Mutating a nanobody against a DUF4375 domain-containing protein

The target, a DUF4375 domain-containing protein from Nitrobacteraceae: MHGRHRRNDPRHPGRGHLPGRHQAGHRPRTDPMKEPAMADAPSKPSWKDLAEFDLSDPESALALVEHFHGEWYNGGFSQLFANWNRADIVLIPEALRIVGAPEAAPVVEAAIALFPDDQDDWRDIALKAMLDPASPLGNKLWDLNGSLGDLEDVIQQAAEAFELKLSEDEDL

The starting binder, a nanobody (VHH): EVQLVESGGGLVQAGGSLRLSCVASGIIIRNKAMAWYRQPPGNERDWVATIWLDLTGYADSVKGRFTVSRDNAKNTLYLQMNSLEPEDTATYYCWDPPKNIWGQGTLVTVSS

Residues are numbered sequentially along each chain, without an antibody scheme. The target site combines helical residues, including Y73, N74, Q79, L127, M130, L131 and W142, with loop residues G75, G76, D132 and P133. All structures and binding effects here come from computation, not measurement. Each variant is built from and compared with the best so far, called the working design, and every mutation is in the binder.

1. Would K32→L with W52→L hurt binding? Yes, it is predicted to hurt badly. In CDR1, K32 hydrogen-bonds to the backbone of target N74. In CDR2, W52 hydrogen-bonds to target Q79 and lies against Q79, L127 and M130. Leucine side chains can make neither bond, and the variant finds no reliable pose, though the blame cannot be divided.

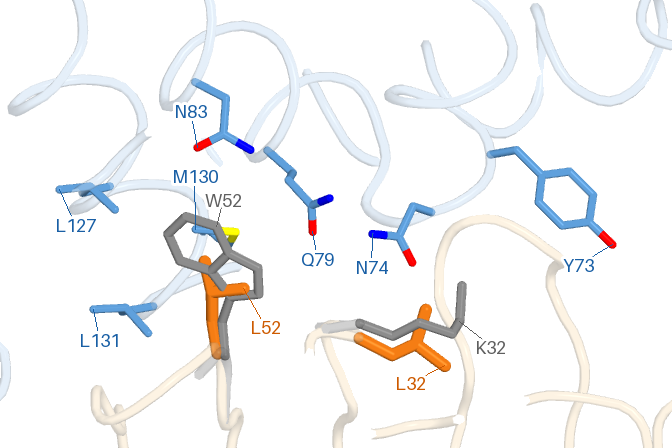
K32→L and W52→L on the earlier pose near target N74, Q79 and M130, with old side chains gray, new ones orange and target residues blue. These views use one predicted model apiece and draw its polar contacts as dashes; the discussion ignores those that don't recur across predictions.

2. If you tried L53→T, what would you anticipate for binding? Essentially no predicted change. This CDR2 leucine rests on target P42, while the smaller threonine finds no lasting partner in a shifted pose. The contact appears dispensable, and L53 stays.

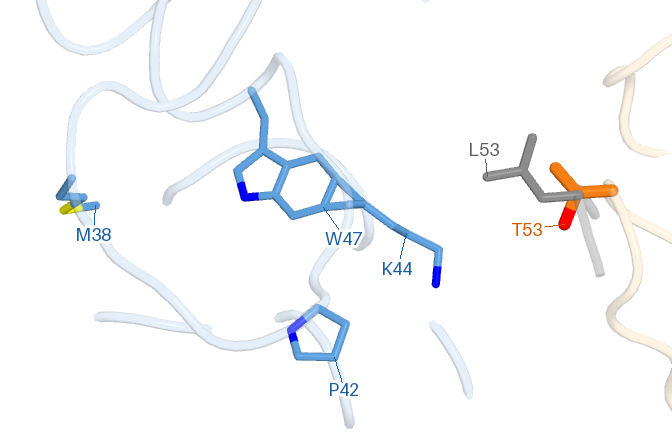
L53→T near target M38, P42 and K44.

3. Does K32→Y strengthen the binder's hold? No, predicted binding gets weaker. With tyrosine, the model cannot place the binder confidently. A slender, flexible lysine can probably reach the backbone of target N74 where a rigid ring cannot, so K32 is kept.

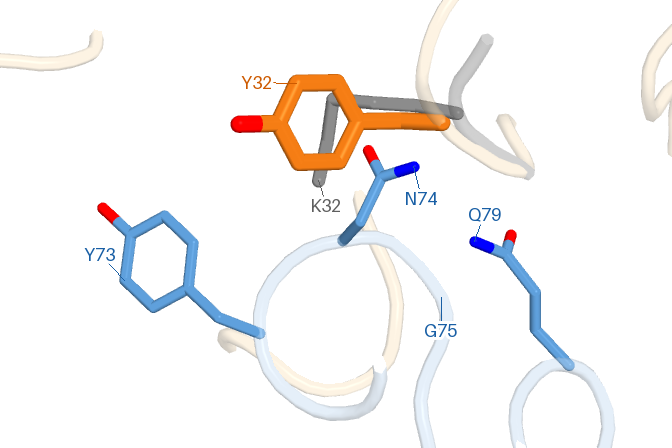
K32→Y on the earlier pose, near target Y73, N74 and G75.

4. In which direction does L55→S push binding? Nowhere; the prediction stays put. In CDR2, L55 covers target L127 and L131, whereas serine reaches only L131 as the pose shifts. A large hydrophobic side chain seems optional here, but without a gain the mutation is dropped.

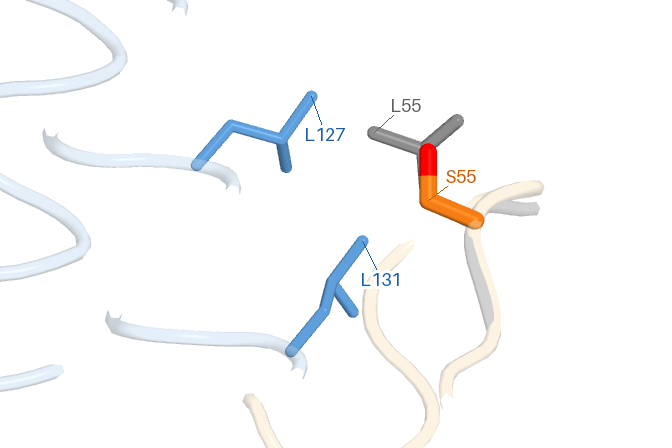
L55→S by target L127 and L131, with the old binder laid onto the new pose.

5. What does T50→A with Y58→W do to affinity? It lowers it, in the prediction. Both CDR2 residues start with faint contacts, T50 with target M130, L131 and P133, and Y58 with L131. The variant has no dependable pose. Losing threonine's bulk or crowding in a tryptophan could be responsible, but such light contacts explain little.

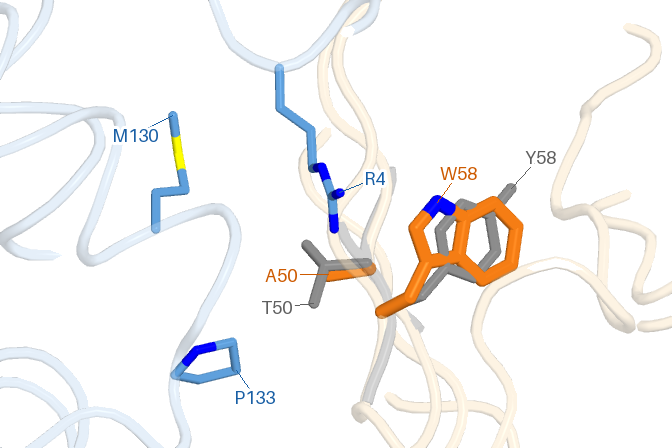
T50→A and Y58→W on the earlier pose, near target M130 and P133.

6. Would W52→N hurt how the binder sticks? Yes, it is predicted to hurt. No convincing pose remains. Asparagine can form hydrogen bonds, but it is probably too short and polar to replace a ring spread over target Q79, L127 and M130. The working design keeps W52.

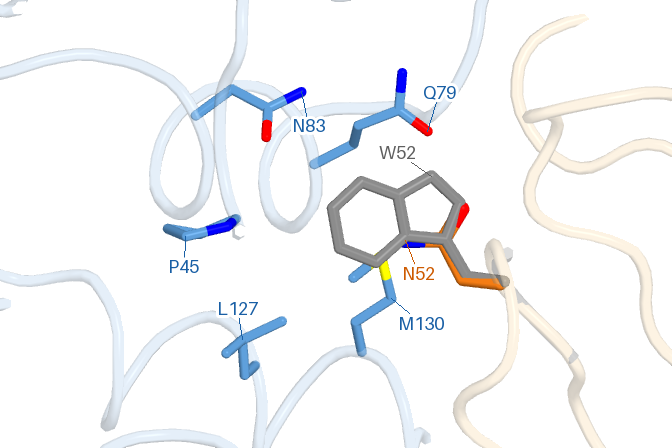
W52→N on the earlier pose, near target Q79, L127 and M130.

7. What would you anticipate from W52→Y? A large predicted improvement. Tyrosine still lies against target Q79, L127 and M130, but its hydrogen bond goes to N83 instead of Q79. As the pose adjusts, binder K32 settles against target N74, and binder T50 against target L131. A ring with a polar tip seems to suit this partly greasy, partly polar patch. This variant becomes the working design.

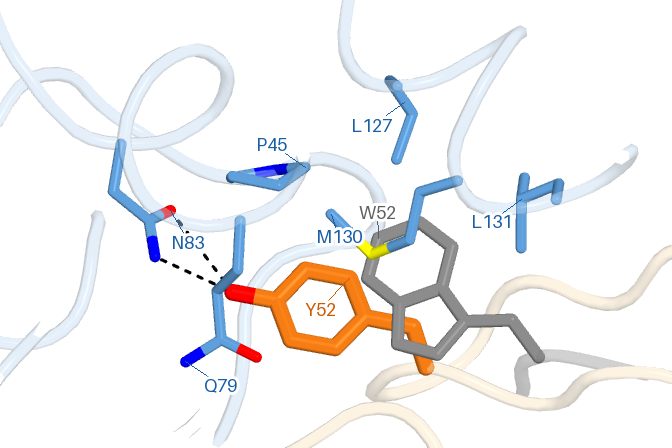
W52→Y among target Q79, N83, L127 and M130.

8. Does K99→M strengthen the hold? No, predicted binding stays roughly where it was. In CDR3, K99 now both leans on target Y73 and hydrogen-bonds to its backbone. Methionine gives up the bond, keeps the packing and meets target R21 in a shifted pose. Lysine's greasy stem may matter more than its charged tip. K99 remains.

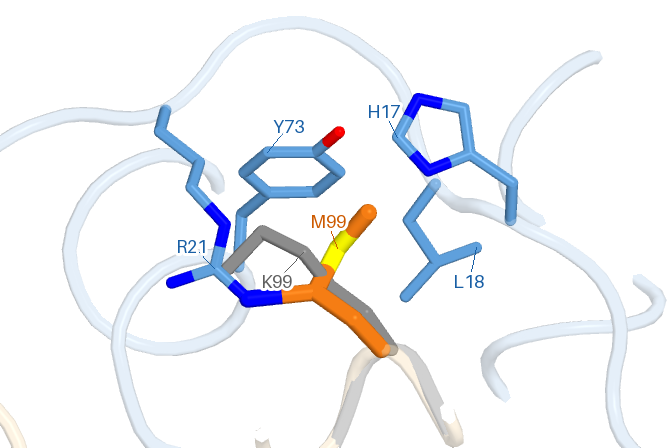
K99→M near target R21 and Y73, with the old binder laid onto the new pose.

9. Which way does Y52→L with D54→E push binding? Sharply downward, by the prediction. The model no longer settles on a pose. Leucine lacks both the ring that covers target Q79, L127 and M130 and the hydroxyl that bonds to N83. D54, in CDR2, has no stable contact to lose, so position 52 is the likelier cause, though the pair leaves this unproven.

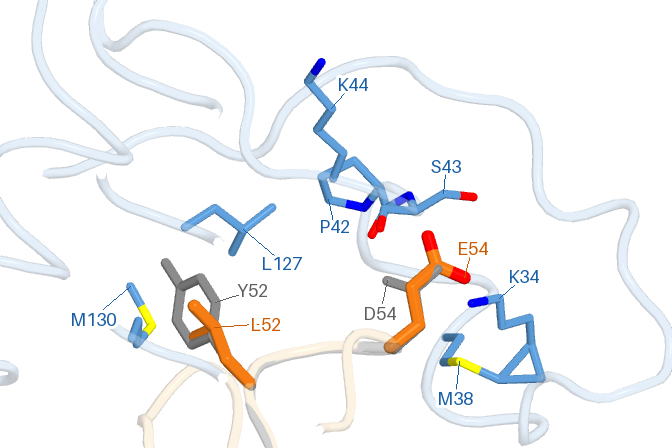
Y52→L and D54→E on the earlier pose, near target S43, K44, L127 and M130.

10. What does D54→S with P98→L do to affinity? It is predicted to lower it greatly. In CDR3, P98 sits against target Y73 and G75. In the shifted pose, leucine meets target W72, Y73 and N74 but leaves G75, while S54 merely grazes target R27, A37, D40 and P42. Proline's compact, rigid ring may fit the glycine loop better, but neither mutation is tested alone.

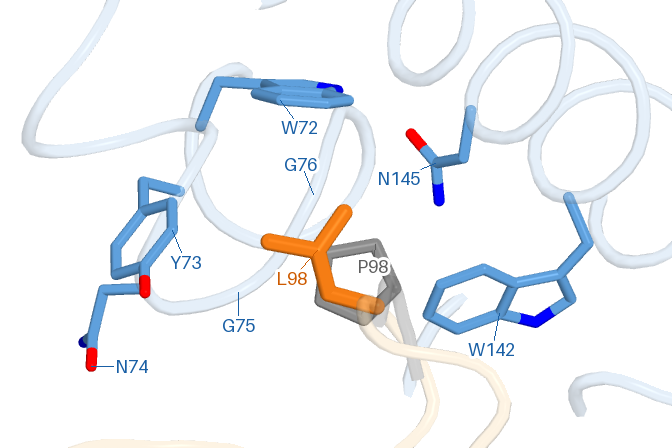
P98→L near target W72, Y73, N74 and G75.

11. Would W95→F with N100→D hurt binding? No, it is actually expected to help. Both CDR3 residues start against target W142. After a shift in pose, phenylalanine keeps that contact, while aspartate leaves it and only brushes target G14 and R15. A smaller ring may sit more comfortably on W142, but the contacts do not show which mutation helps. Both enter the working design.

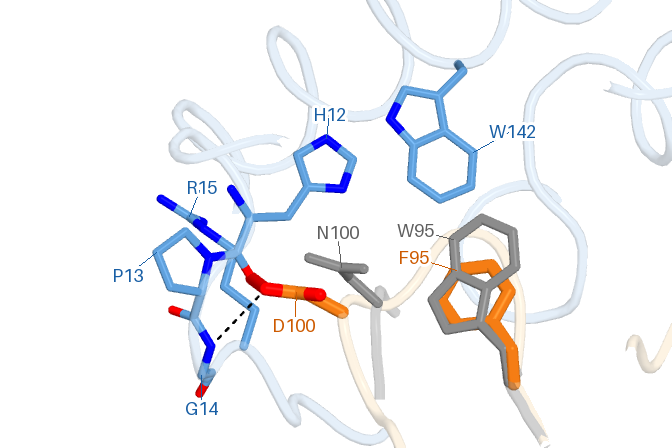
W95→F and N100→D near target G14, R15 and W142, with the old binder laid onto the new pose.

12. If you tried L55→K with D100→N, what would you anticipate? Essentially no change in predicted binding. The pose moves, but lysine lies on target L127 and L131 as leucine does, presumably using its hydrocarbon stem. Asparagine swaps faint contacts with target G14 and R15 for a faint one with W142. Neither mutation is adopted.

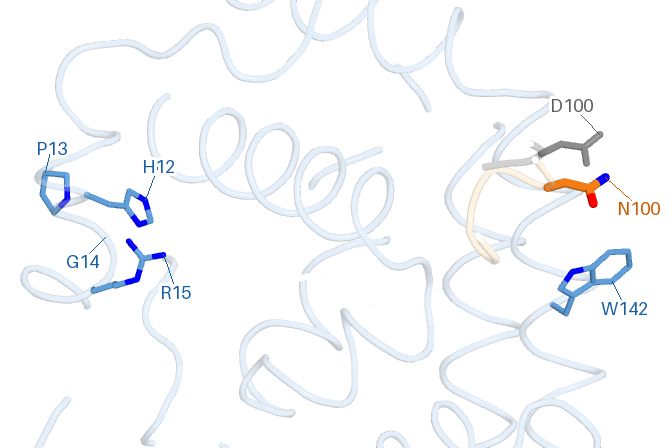
D100→N near target G14, R15 and W142.

13. Does A33→V with F95→Y strengthen the hold? Yes, predicted binding strengthens. In CDR1, valine keeps alanine's contact with target M130 and the hydrogen bond from its own backbone to target Q79, and it also reaches G75 in the adjusted pose. Y95 stays on target W142. Valine may fill a small gap, though the credit could belong to either mutation. Both are carried forward.

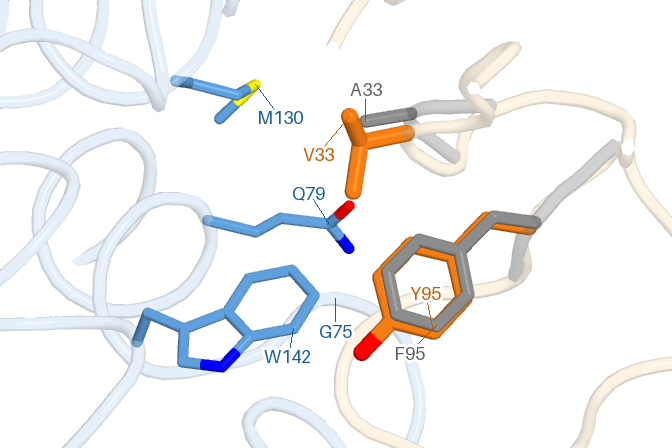
A33→V and F95→Y with target G75, Q79, M130 and W142.

14. In which direction does L55→K with K99→M push binding? Neither way, according to the prediction. K55 again spans target L127 and L131. M99 loses the hydrogen bond to the backbone of target Y73 but packs against W72 and Y73, while binder Y52 slips off target L127 as the pose shifts. These small trades may cancel, and the working design is unchanged.

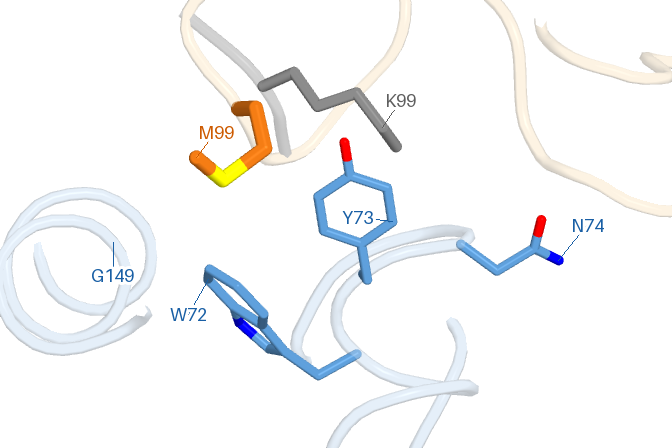
K99→M near target W72, Y73 and N74.

15. What does K99→R do to affinity? It lowers the predicted affinity. Arginine preserves both the packing on target Y73 and the bond to its backbone, yet the pose shifts and binder P98 loses its present contacts with target W72 and N145. Since uncharged methionine is tolerated, the trouble may be arginine's broad tip unseating the neighboring proline. K99 is retained.

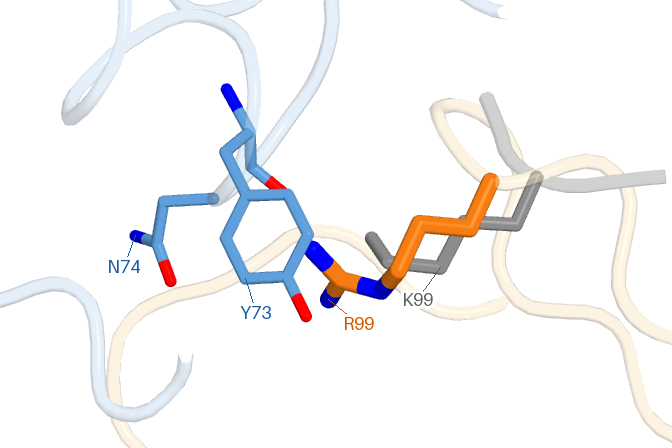
K99→R by target Y73 and N74, with the old binder laid onto the new pose.

16. Would D100→N alone hurt binding? No, it is predicted to have no real effect. D100 now has no consistent partner, and asparagine only skims target R7 and N8 in a shifted pose. This suggests that the gain in variant 11 owes more to position 95, although the surrounding design has since changed. D100 stays.

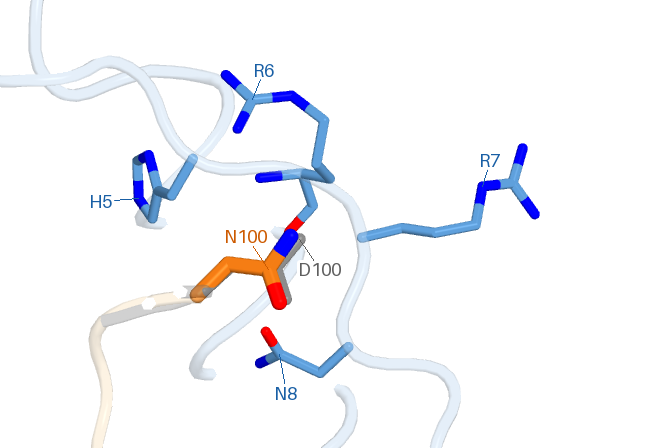
D100→N near target R7 and N8, with the old binder laid onto the new pose.

17. What would you anticipate from Y58→A? Essentially no predicted change. The pose shifts, but alanine has the same glancing contact with target L131 as tyrosine. The ring seems to contribute little, although this does not tell us whether a larger one causes the decline in variant 5. Y58 is left in place.

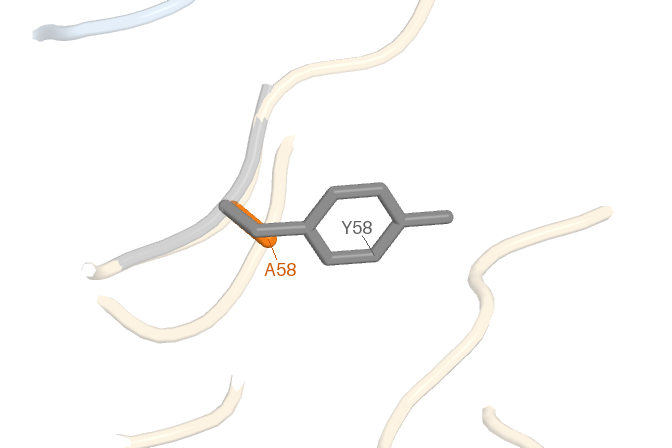
Y58→A, with the old binder laid onto the new pose and no target residue close enough to draw.

18. Does P97→F with P98→K strengthen the hold? No, predicted binding gets much weaker. In CDR3, P97 lightly borders target Y73 through G76, while P98 nestles against target W72, Y73, G75, G76 and N145. The variant yields no trustworthy pose. Replacing both prolines probably loosens the loop and forces bulk into a close fit, but their separate effects are unknown.

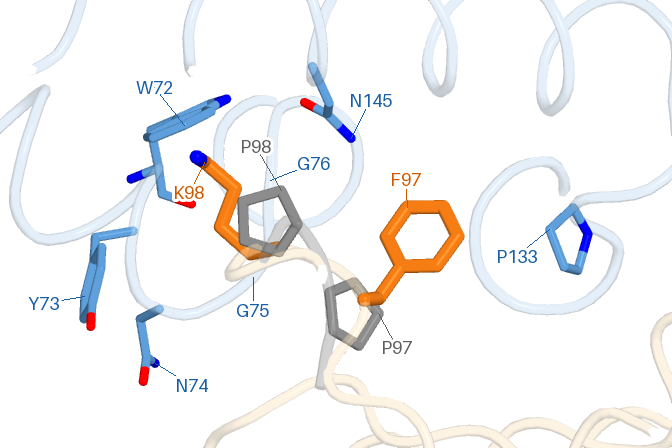
P97→F and P98→K on the earlier pose, near target W72, Y73, G75, G76 and N145.

The best design overall is variant 13, which differs from the start by A33→V, W52→Y, W95→Y and N100→D. It is predicted to bind far better than the starting nanobody, with a confidently modelled interface.

Its sequence: EVQLVESGGGLVQAGGSLRLSCVASGIIIRNKVMAWYRQPPGNERDWVATIYLDLTGYADSVKGRFTVSRDNAKNTLYLQMNSLEPEDTATYYCYDPPKDIWGQGTLVTVSS

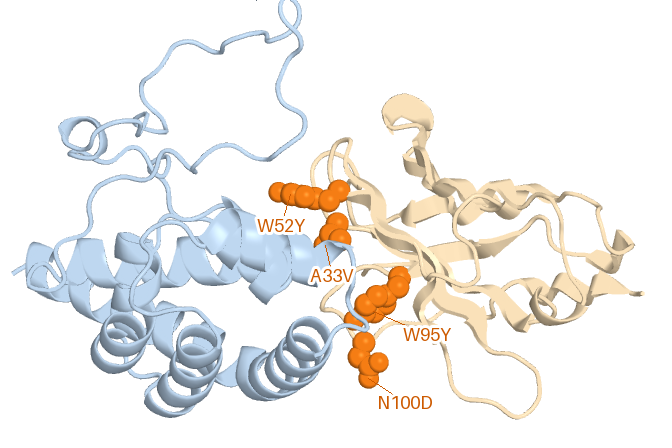
The final complex, with the target pale blue, the binder pale orange and the side chains that differ from the start as orange spheres.

The predictions favor, most clearly, an aromatic ring at binder position 52, preferably tyrosine, covering target P45, Q79, L127 and M130 and hydrogen-bonding to N83. They also favor binder K32 at the backbone of target N74, and compact P98 against target W72, Y73, G75, G76 and N145. Valine at binder position 33, on target G75 and M130, and tyrosine at 95, on target W142, are favored as a pair. In the binder's framework, Y37 rests on target W142 and W47 on target L131, D132 and P133, though neither is tested.

Binder position 99 appears to need a slender side chain, lysine or methionine, along target Y73. Positions 53, 55, 58 and 100 tolerate the single substitutions tried. The predictions argue against asparagine at 52, tyrosine at 32 and arginine at 99. On the weaker evidence of paired mutations, they also discourage leucine at 32 or 52, replacing the CDR3 prolines, and combining T50→A with Y58→W.